The target was a BclA C-terminal domain-containing protein from Bacillota.

Target sequence (residues cited without a prefix): MILGGTNIPLSNNQSLGNFTVNASNDIFTIPVTGRYHLTYQVNTTTSLLAGTRLLLNASTPIPGSIFSPTLSTSNYSNNLITNLNAGNTISLQLFGILSVVNLVGGGSTGASLTIIRID

Starting antibody Fv (heavy chain H: and light chain L:, each numbered sequentially): VH: EVQLVQSGAEVKKPGASVKVSCKASGYTSTRSYDHWVRQAPGQGLEWIGGIFPPSGETKYRRKFQGRVTMTADTSTSTVYMELSSLRSEDTAVYYCTRIDMNSPYGEFEYWGQGTLVTVSS VL: DVQVTQSPSSLSASVGDRVTITCRSSQSISSLLGYYLLSWYLHKPGKAPQLLIYGASNRASGVPDRFSGSGSGTDFTLTISSLQPEDFATYYCLQWYNYRGTFGQGTKVEIK

Predicted complex (target, then binder):
């Protein structure tokens, strides 16, 4: 088995427009250079000592996207505005975990990522 | 480079307590999860527990629950492990180590030099 | 609690031999996110343990190419392709489950 890292797959309820996504549904490609509002949430079935962040181009944490709570929690979210170039990729990562992770289901949002160009 | 420096060897009688310290230098990540591992003579490595210094949250191996207390002083980058009600089988070398919680893998890359704790009557 | 069993518990080998050590856990350690919480360590008397492999298959910085890790699910393998004099040591796997770590019992590799 090949491990790609800690990217959260976002396969349900996609509304991509001109964005593209990879086969694993965890890397999203920006279609147009511009200024973007980014927002995400991750909801786990149990409290974890973990953090969440957005990665630019697979490896670089986007400043302002990191949520690293000091207490265990089951809810992670952040939002920010940043400039992105066409061809940049965005992925949502859960990091620092030492457990099996299950996302909330049963009609509740397990994870979501929204990327909106504002100009 | 991260360096973990532990307190010196201890000799204790059964029923006493021991407190071992581990001071970190050369690494300033706020997302370190600090752990203690021991090795008794003729035995393998045994995980004891860990502490997340920013919150003080701890997780202990169940056999140590009630006898171990881990604490942290973030101002000095030092963590402590206290083991009470010592028995002869607690004689071991105690190591501190840490996980960088920015890594997704839970690896122990950096280790202290070890602290020998001897419990004898 | 997860049980982790290494085999063999000891072996004798000569310089240049291929050595294989296995680690089996009672629980699959993969997460929903597709990575393994398993690492391999080398330990010599009087010294701190040394990380060899993390994430089941990634060599740690400075670890020679002769060390490789593989496996998935519950079964993992450390391979030393050509044993060197400095490789005579005790080897341990470490597995995480619910923020609790479990070491295998160790495999002592001795000179023949």
């Amino acid at each position: 088995m090949i491990l790609g890292g800690t990217n959260i797959p976002l396969s349900n309820n996609q509304s991509l427009g001109n964005f593209t996504v990879n086969a694993s549904n965890d890397i999203f490609t920006i279609p147009v250079t511009g200024r973007y509002h980014l927002t995400y949430q991750v909801n786990t079935t149990t409290s974890l000592l973990a953090g969440t962040r957005l990665l630019l181009n697979a490896s670089t944490p986007i400043p302002g996207s990191i949520f690293s709570p000091t207490l265990s929690t089951s809810n992670y979210s952040n939002n920010l505005i940043t400039n992105l170039n066409a061809g940049n990729t965005i992925s949502l990562q859960l990091f620092g975990i030492l457990s099996v992770v299950n996302l909330v289901g049963g009609g509740s949002t397990g994870a979501s990522l929204t990327i909106i160009r504002i100009d | 480079e991260v360096q973990l420096v532990q307190s010196g060897a201890e000799v204790k009688k059964p029923g006493a307590s021991v407190k071992v310290s581990c001071k970190a230098s050369g690494y300033t990540s706020t997302r370190s999860y600090d752990h203690w591992v021991r090795q008794a003579p003729g035995q393998g490595l045994e995980w004891i527990g860990g502490i997340f210094p920013p919150s003080g949250e701890t997780k202990y191996r169940r056999k140590f629950q009630g006898r171990v207390t881990m604490t942290a002083d973030t101002s000095t980058s030092t963590v402590y492990m206290e083991l009470s009600s010592l028995r002869s089988e607690d004689t071991a070398v105690y190591y501190c180590t840490r996980i960088d919680m920015n890594s997704p893998y839970g690896e122990f890359e950096y280790w202290g030099q070890g602290t020998l704790v001897t419990v004898s009557s | 609690d997860v049980q982790v069993t290494q085999s063999p518990s000891s072996l004798s080998a000569s310089v240049g031999d291929r050595v294989t050590i296995t680690c089996r856990s009672s629980q699959s350690i993969s997460s929903l996110l597709g990575y393994y919480l398993l690492s391999w360590y080398l330990h010599k008397p009087g010294k701190a343990p040394q990380l060899l492999i993390y994430g089941a298959s990634n060599r740690a910085s400075g670890v020679p190419d002769r060390f490789s890790g593989s496996g998935s699910g519950t079964d993992f393998t450390l391979t030393i392709s050509s044993l060197q004099p400095e490789d005579f040591a005790t080897y341990y796997c470490l597995q995480w489950y619910n923020y609790r770590g479990t070491f295998g019992q160790g495999t002592k590799v001795e000179i023949k």

All structures and binding outcomes were computer predictions, not measurements.

## Design 1: CDR-H2 and CDR-H3

Three replacements, H:glutamate 57 to glutamine, H:asparagine 102 to histidine and H:tyrosine 105 to asparagine, were together predicted to impair binding relative to the starting design. H:Glu57 had rested against Leu71 and hydrogen-bonded to Ser72, the H:Asn102 backbone had bonded to Arg53, and H:Tyr105 had grazed Gly5. The variant could not be placed reliably, and no single replacement could be blamed. The starting design remained the running best.

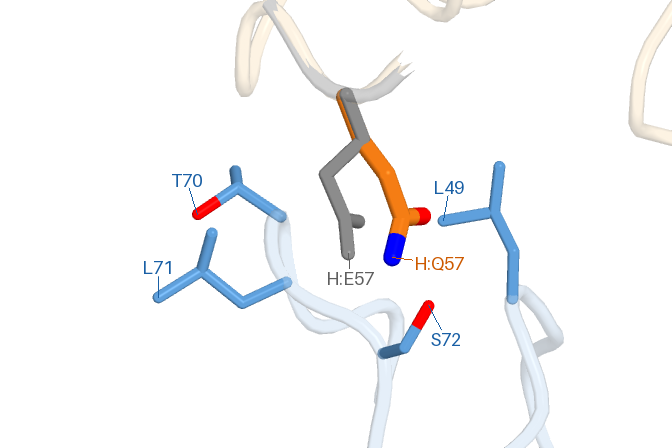
H:glutamate 57 to glutamine, overlaid on the earlier pose near Leu71 and Ser72, with the old side chain gray, the new one orange and target residues blue. Here and below, any dashes link polar atoms that lie close in one sampled model; only those that persist from model to model count as bonds in the text.

## Design 2: L:Tyr35

Changing L:tyrosine 35 to arginine was predicted to be neutral, and the running best stood. The tyrosine had lain against Thr6 and Ile97, whereas arginine met Gly5. Its long side chain may have supplied enough alternative contact to offset the loss of the ring.

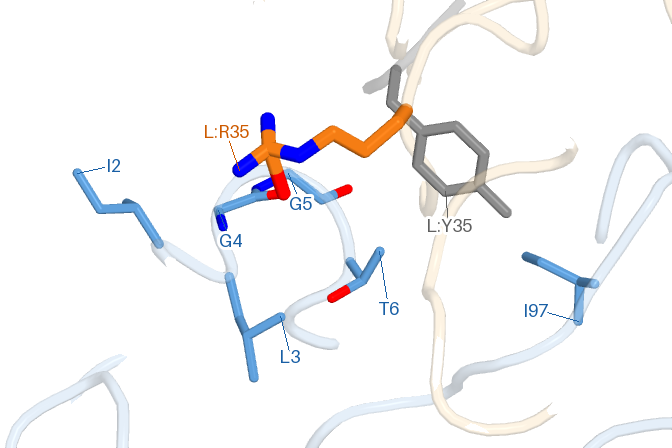
L:tyrosine 35 to arginine, with Gly5, Thr6 and Ile97.

## Design 3: H:Ser55

The replacement of H:serine 55 to histidine was disfavored by the calculation and was dropped. This CDR-H2 serine had hydrogen-bonded to the Thr70 backbone while touching Leu71. No dependable pose emerged for histidine, but its ring may have been too bulky for such a close approach to the target loop.

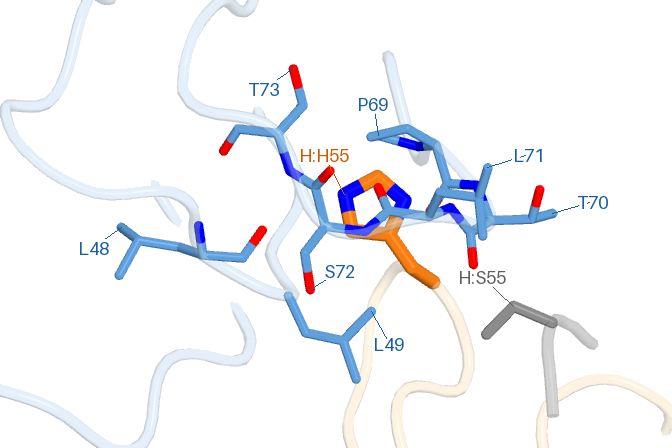
H:serine 55 to histidine, overlaid on the earlier pose beside Thr70 and Leu71.

## Design 4: L:Leu37

With L:leucine 37 to tyrosine, the modelled interaction got weaker, so leucine stayed. From CDR-L1, it had nestled against the target's Leu98 and Ser99. The tyrosine's contacts were uncertain; a longer, rigid ring with a polar tip plausibly fitted this space less well.

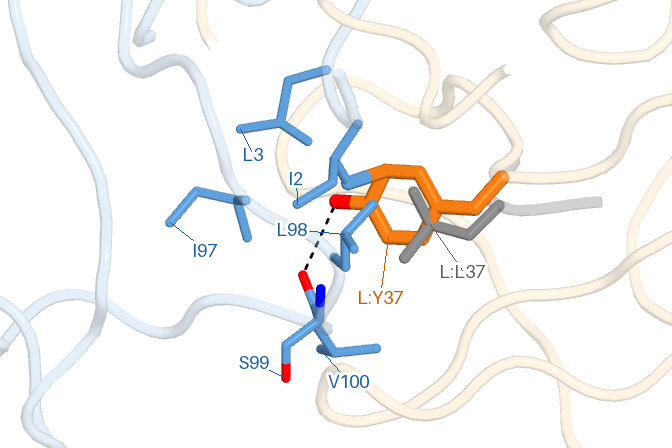
L:leucine 37 to tyrosine, next to Leu98 and Ser99.

## Design 5: H:Gly106

Changing H:glycine 106 to leucine left predicted binding about the same and was not carried forward. Glycine had only skimmed Leu98, while leucine reached Gly96, Ile97 and Leu98, and H:Tyr33 gained hydrogen bonds to the Leu49 and Gly96 backbones. However, H:Ser55 lost its hold on Thr70 and Leu71, and H:Glu57 lost its bond to the Ser72 backbone. The gains and losses may have cancelled.

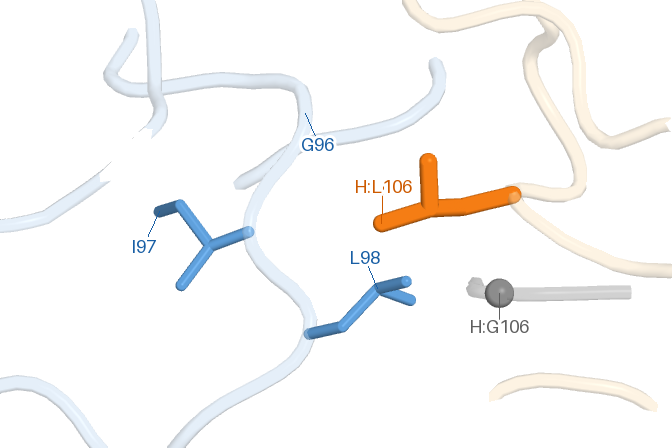
H:glycine 106 to leucine, with Gly96, Ile97 and Leu98.

## Design 6: L:Tyr99

The design carrying L:tyrosine 99 to tryptophan was inferior by the score and was set aside. This CDR-L3 tyrosine had bridged two target loops, contacting Leu48, Leu49, Leu98 and Ser99. It also hydrogen-bonded to the Leu49 backbone and, through its own backbone, to that of Leu98. Tryptophan yielded no trustworthy pose, but its larger ring and lack of a hydroxyl may have disturbed this arrangement.

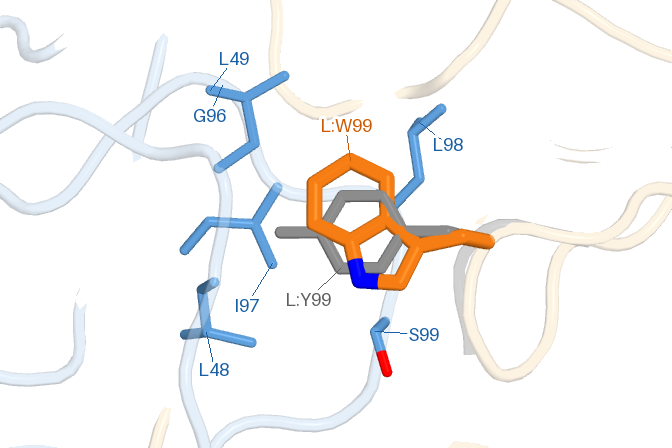
L:tyrosine 99 to tryptophan, among Leu48, Leu49, Leu98 and Ser99.

## Design 7: CDR-H2 and CDR-L1

Combining H:glutamate 57 to leucine, L:serine 31 to glycine and L:leucine 37 to arginine was predicted to be strongly deleterious, and none was kept. The new contacts were unresolved. Leucine could not reproduce glutamate's side-chain hydrogen bonding at Ser72, and arginine introduced charge where L:Leu37 had met the nonpolar Leu98. L:Ser31 had merely brushed Val100 and Val101, although its share of the effect could not be separated.

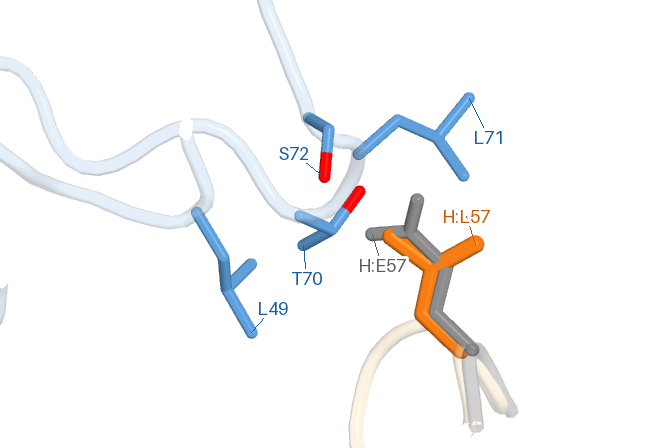
H:glutamate 57 to leucine, overlaid on the earlier pose by Leu71 and Ser72.

## Design 8: The light-chain loops

The calculation strongly disfavored L:leucine 32 to methionine, L:glycine 55 to glutamate and L:tyrosine 99 to isoleucine as a set, leaving the running best unchanged. L:Leu32 had lightly touched Val101, Asn102 and Leu103, and L:Gly55 had no consistent partner. Losing the ring of L:Tyr99 between Leu49 and Leu98 was therefore the likeliest cause, though it was not isolated and the variant's placement was uncertain.

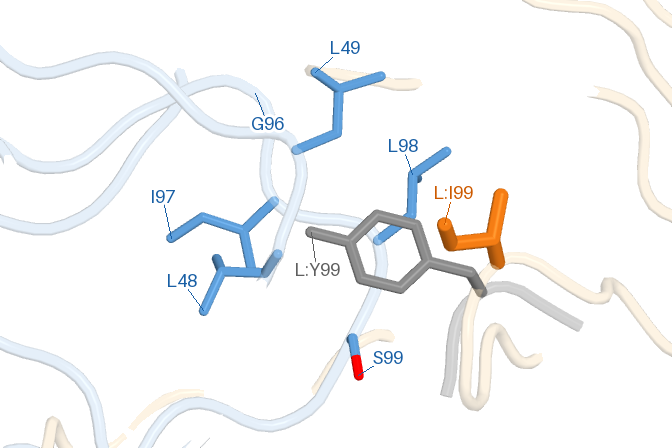
L:tyrosine 99 to isoleucine, with Leu48, Leu49, Leu98 and Ser99.

## Design 9: H:Ser55

Changing H:serine 55 to glutamine was predicted to impair binding, and serine was retained. Glutamine can form hydrogen bonds, but it gave no reliable geometry at Thr70 and Leu71. Taken with histidine, it suggested that polarity was not enough here and that serine's small size mattered.

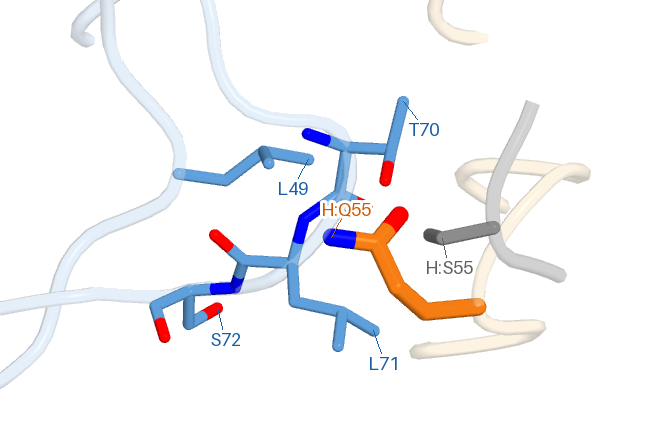
H:serine 55 to glutamine, near Thr70, Leu71 and Ser72.

## Design 10: H:Tyr33

After H:tyrosine 33 to valine, the modelled interaction got weaker, and the replacement was discarded. The CDR-H1 tyrosine had leaned on Leu98. Valine is hydrophobic but was perhaps too short to span that gap; its own contacts could not be established.

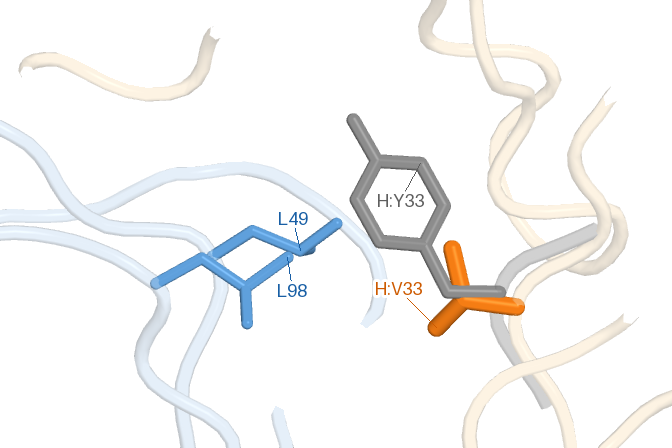
H:tyrosine 33 to valine, overlaid on the earlier pose with Leu49 and Leu98.

## Design 11: CDR-H3, CDR-L1 and CDR-L3

A design with H:isoleucine 99 to valine, L:tyrosine 36 to glycine and L:tyrosine 99 to phenylalanine was far inferior to the running best by the score. Each replacement removed something: a methyl group near Leu98, a ring against Leu3, and a hydroxyl that probably supplied the bond to the Leu49 backbone. These losses may have added up, but no clear pose showed how, and none of the replacements was adopted.

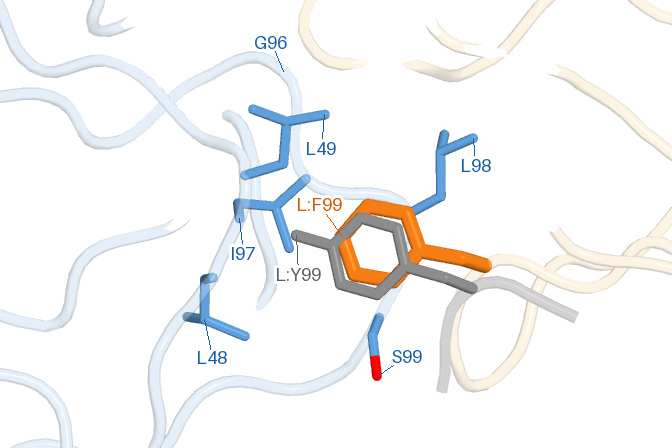
L:tyrosine 99 to phenylalanine, beside Leu49, Gly96 and Leu98.

## Design 12: CDR-L1 and CDR-L3

Together, L:serine 30 to glutamate, L:tyrosine 36 to leucine and L:tyrosine 97 to lysine were predicted to impair binding greatly and were dropped. L:Tyr97 had covered Val100, which L:Ser30 just reached, and L:Tyr36 had contacted Leu3. The new arrangement was uncertain, but bringing charges near a valine while removing aromatic surface probably suited this nonpolar region poorly.

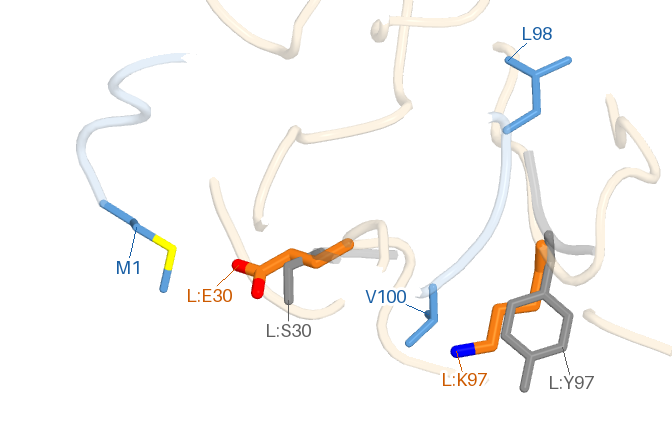
L:tyrosine 97 to lysine and L:serine 30 to glutamate, overlaid on the earlier pose with Met1, Leu98 and Val100.

## Design 13: CDR-H3 and CDR-L1

Together, H:asparagine 102 to serine, H:serine 103 to proline and L:leucine 32 to phenylalanine were predicted to improve binding, and all three entered the running best. L:Phe32 settled against Leu103 and formed a backbone-to-backbone hydrogen bond with Val101, where leucine had made only glancing contact. H:Pro103 met Ile66 instead of grazing Gly96, while H:Ser102 lost the backbone bond to Arg53.

The pose also shifted. L:Tyr54 reached Ile2 and L:Tyr99 bonded to the Gly96 backbone, while some heavy-chain contacts with Thr70 and Leu49 disappeared. A broader hydrophobic side chain and a stiffer CDR-H3 may both have helped, but the credit belonged to the set.

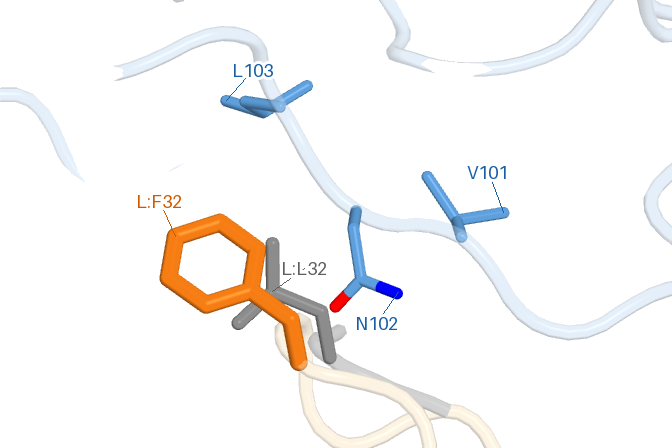
L:leucine 32 to phenylalanine, with Val101, Asn102 and Leu103.

## Design 14: CDR-H3 and CDR-L1

With H:serine 102 to asparagine, H:tyrosine 105 to phenylalanine and L:phenylalanine 32 to isoleucine, the modelled interaction got much weaker, so design 13 remained the running best. Neither heavy-chain residue had held a steady contact there, whereas L:Phe32 had engaged Val101 and Leu103. That hinted at a role for its ring, but the variant could not be positioned with confidence, and an altered CDR-H3 shape was also possible.

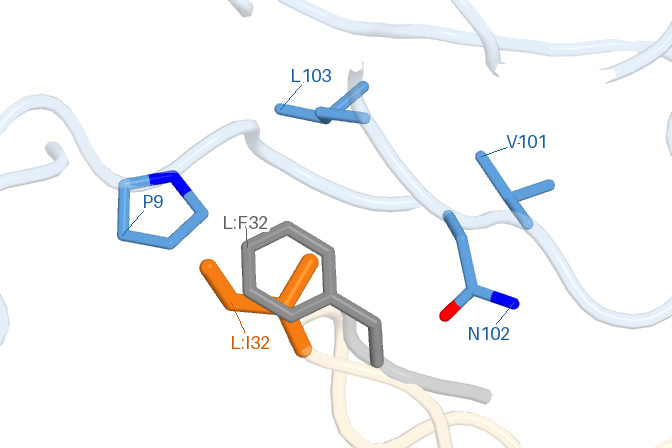
L:phenylalanine 32 to isoleucine, near Pro9, Val101 and Leu103.

## Design 15: H:Phe108

The replacement of H:phenylalanine 108 to proline was strongly favored by the calculation and joined the running best. Phenylalanine had touched Met1, while proline had no lasting target contact, so the benefit appeared indirect. As the pose shifted, L:Tyr54 left Ile2, the H:Ser102 backbone hydrogen-bonded to Arg53, and H:Pro103 and H:Pro104 gained backbone-to-backbone bonds with Gly96. Proline restricts backbone rotation and may have held CDR-H3 in a shape that presented its main chain to the target.

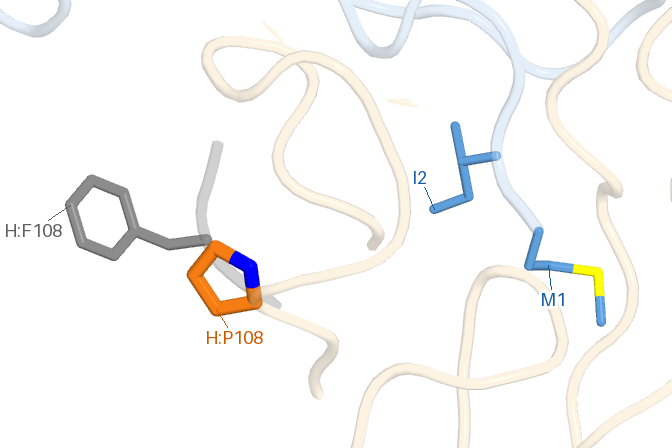
H:phenylalanine 108 to proline, with Met1 and Ile2.

## Design 16: L:Ile29

Changing L:isoleucine 29 to histidine was predicted to be deleterious and was not kept. Both side chains only brushed Val100, so local contacts did not explain the result. Elsewhere, H:Pro103 and H:Pro104 lost their bonds to Gly96, and H:Arg31 switched from the Ser68 side chain to its backbone. New contacts from H:Ser102 to Phe95 and from L:Tyr35 to Ile97 apparently did not compensate.

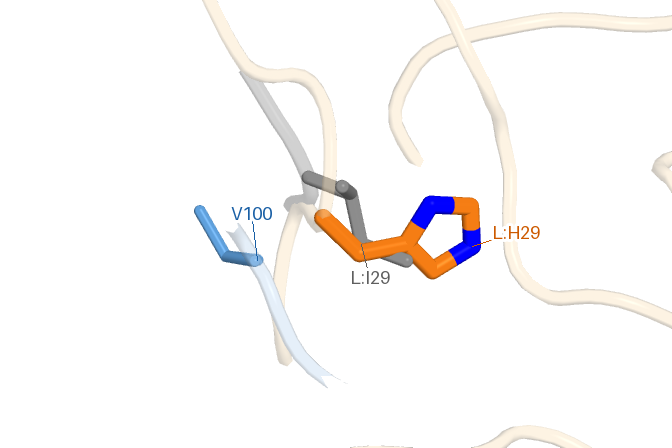
L:isoleucine 29 to histidine, beside Val100.

## Design 17: CDR-H1, CDR-H3 and CDR-L1

The combination of H:arginine 31 to tyrosine, H:proline 104 to valine and L:phenylalanine 32 to isoleucine was inferior to the running best by the score. H:Tyr31 kept arginine's bonds to the Leu49 and Ala50 backbones and reached Gly51 and Phe95, but gave up Ser68 and Pro69. L:Ile32 touched Asn102 instead of Ile8 and Leu103.

H:Val104 lay against Leu55, Ser59 and Pro61 and bonded to Gln93, without proline's backbone bonds to Gly96 and Ile97. H:Pro103 likewise exchanged its Gly96 bond for one to Arg53. CDR-H3 seemed to have moved to a less favorable position, although no replacement was tested alone.

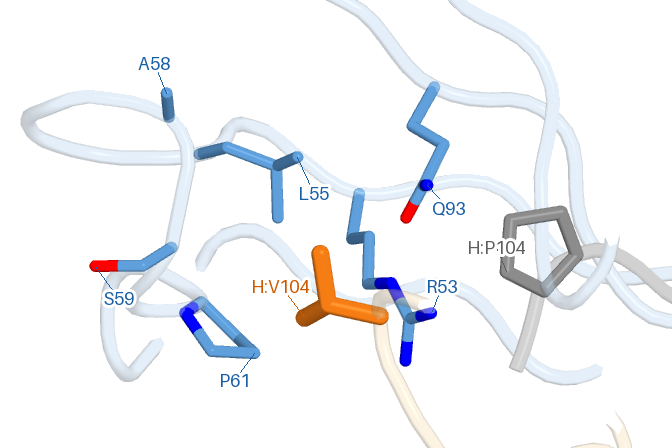
H:proline 104 to valine, with the old binder overlaid on the new pose near Leu55, Ser59, Pro61 and Gln93.

## The resulting antibody

Design 15 was the overall best, far superior to the start by the score, and its interface was predicted with confidence. It carried H:Ser102, H:Pro103, H:Pro108 and L:Phe32.

Final sequence: VH: EVQLVQSGAEVKKPGASVKVSCKASGYTSTRSYDHWVRQAPGQGLEWIGGIFPPSGETKYRRKFQGRVTMTADTSTSTVYMELSSLRSEDTAVYYCTRIDMSPPYGEPEYWGQGTLVTVSS VL: DVQVTQSPSSLSASVGDRVTITCRSSQSISSFLGYYLLSWYLHKPGKAPQLLIYGASNRASGVPDRFSGSGSGTDFTLTISSLQPEDFATYYCLQWYNYRGTFGQGTKVEIK

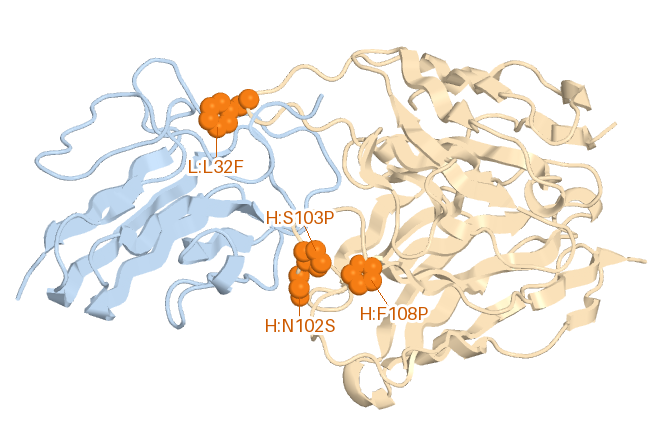
The final complex, with the target pale blue, the binder pale orange and side chains that differ from the start as orange spheres.

The predictions favored hydrophobic and aromatic side chains around the target's Leu49 and Leu98, supplied by H:Tyr33, H:Phe52, L:Leu37, L:Trp96 and L:Tyr99. Tyrosine at L:99 combined this packing with hydrogen bonds to the target backbone. L:Tyr97 extended the nonpolar cover to Val100, and L:Phe32 extended it to Ile8 and Leu103. Along the loop from Ser68 to Ser72, the preferred partners were polar: H:Arg31, a small H:Ser55 and the hydrogen-bond acceptor H:Glu57. In CDR-H3, the calculation favored a proline-rich loop whose backbone met Arg53, Gly96 and Ile97, with the clearest single gain coming from H:Pro108, outside the contact surface.

The predictions argued against enlarging H:Ser55, L:Leu37 or L:Tyr99, shortening H:Tyr33, or placing histidine at L:29. Less directly, the combined replacements argued against removing light-chain aromatic rings or bringing charge beside Leu98 and Val100.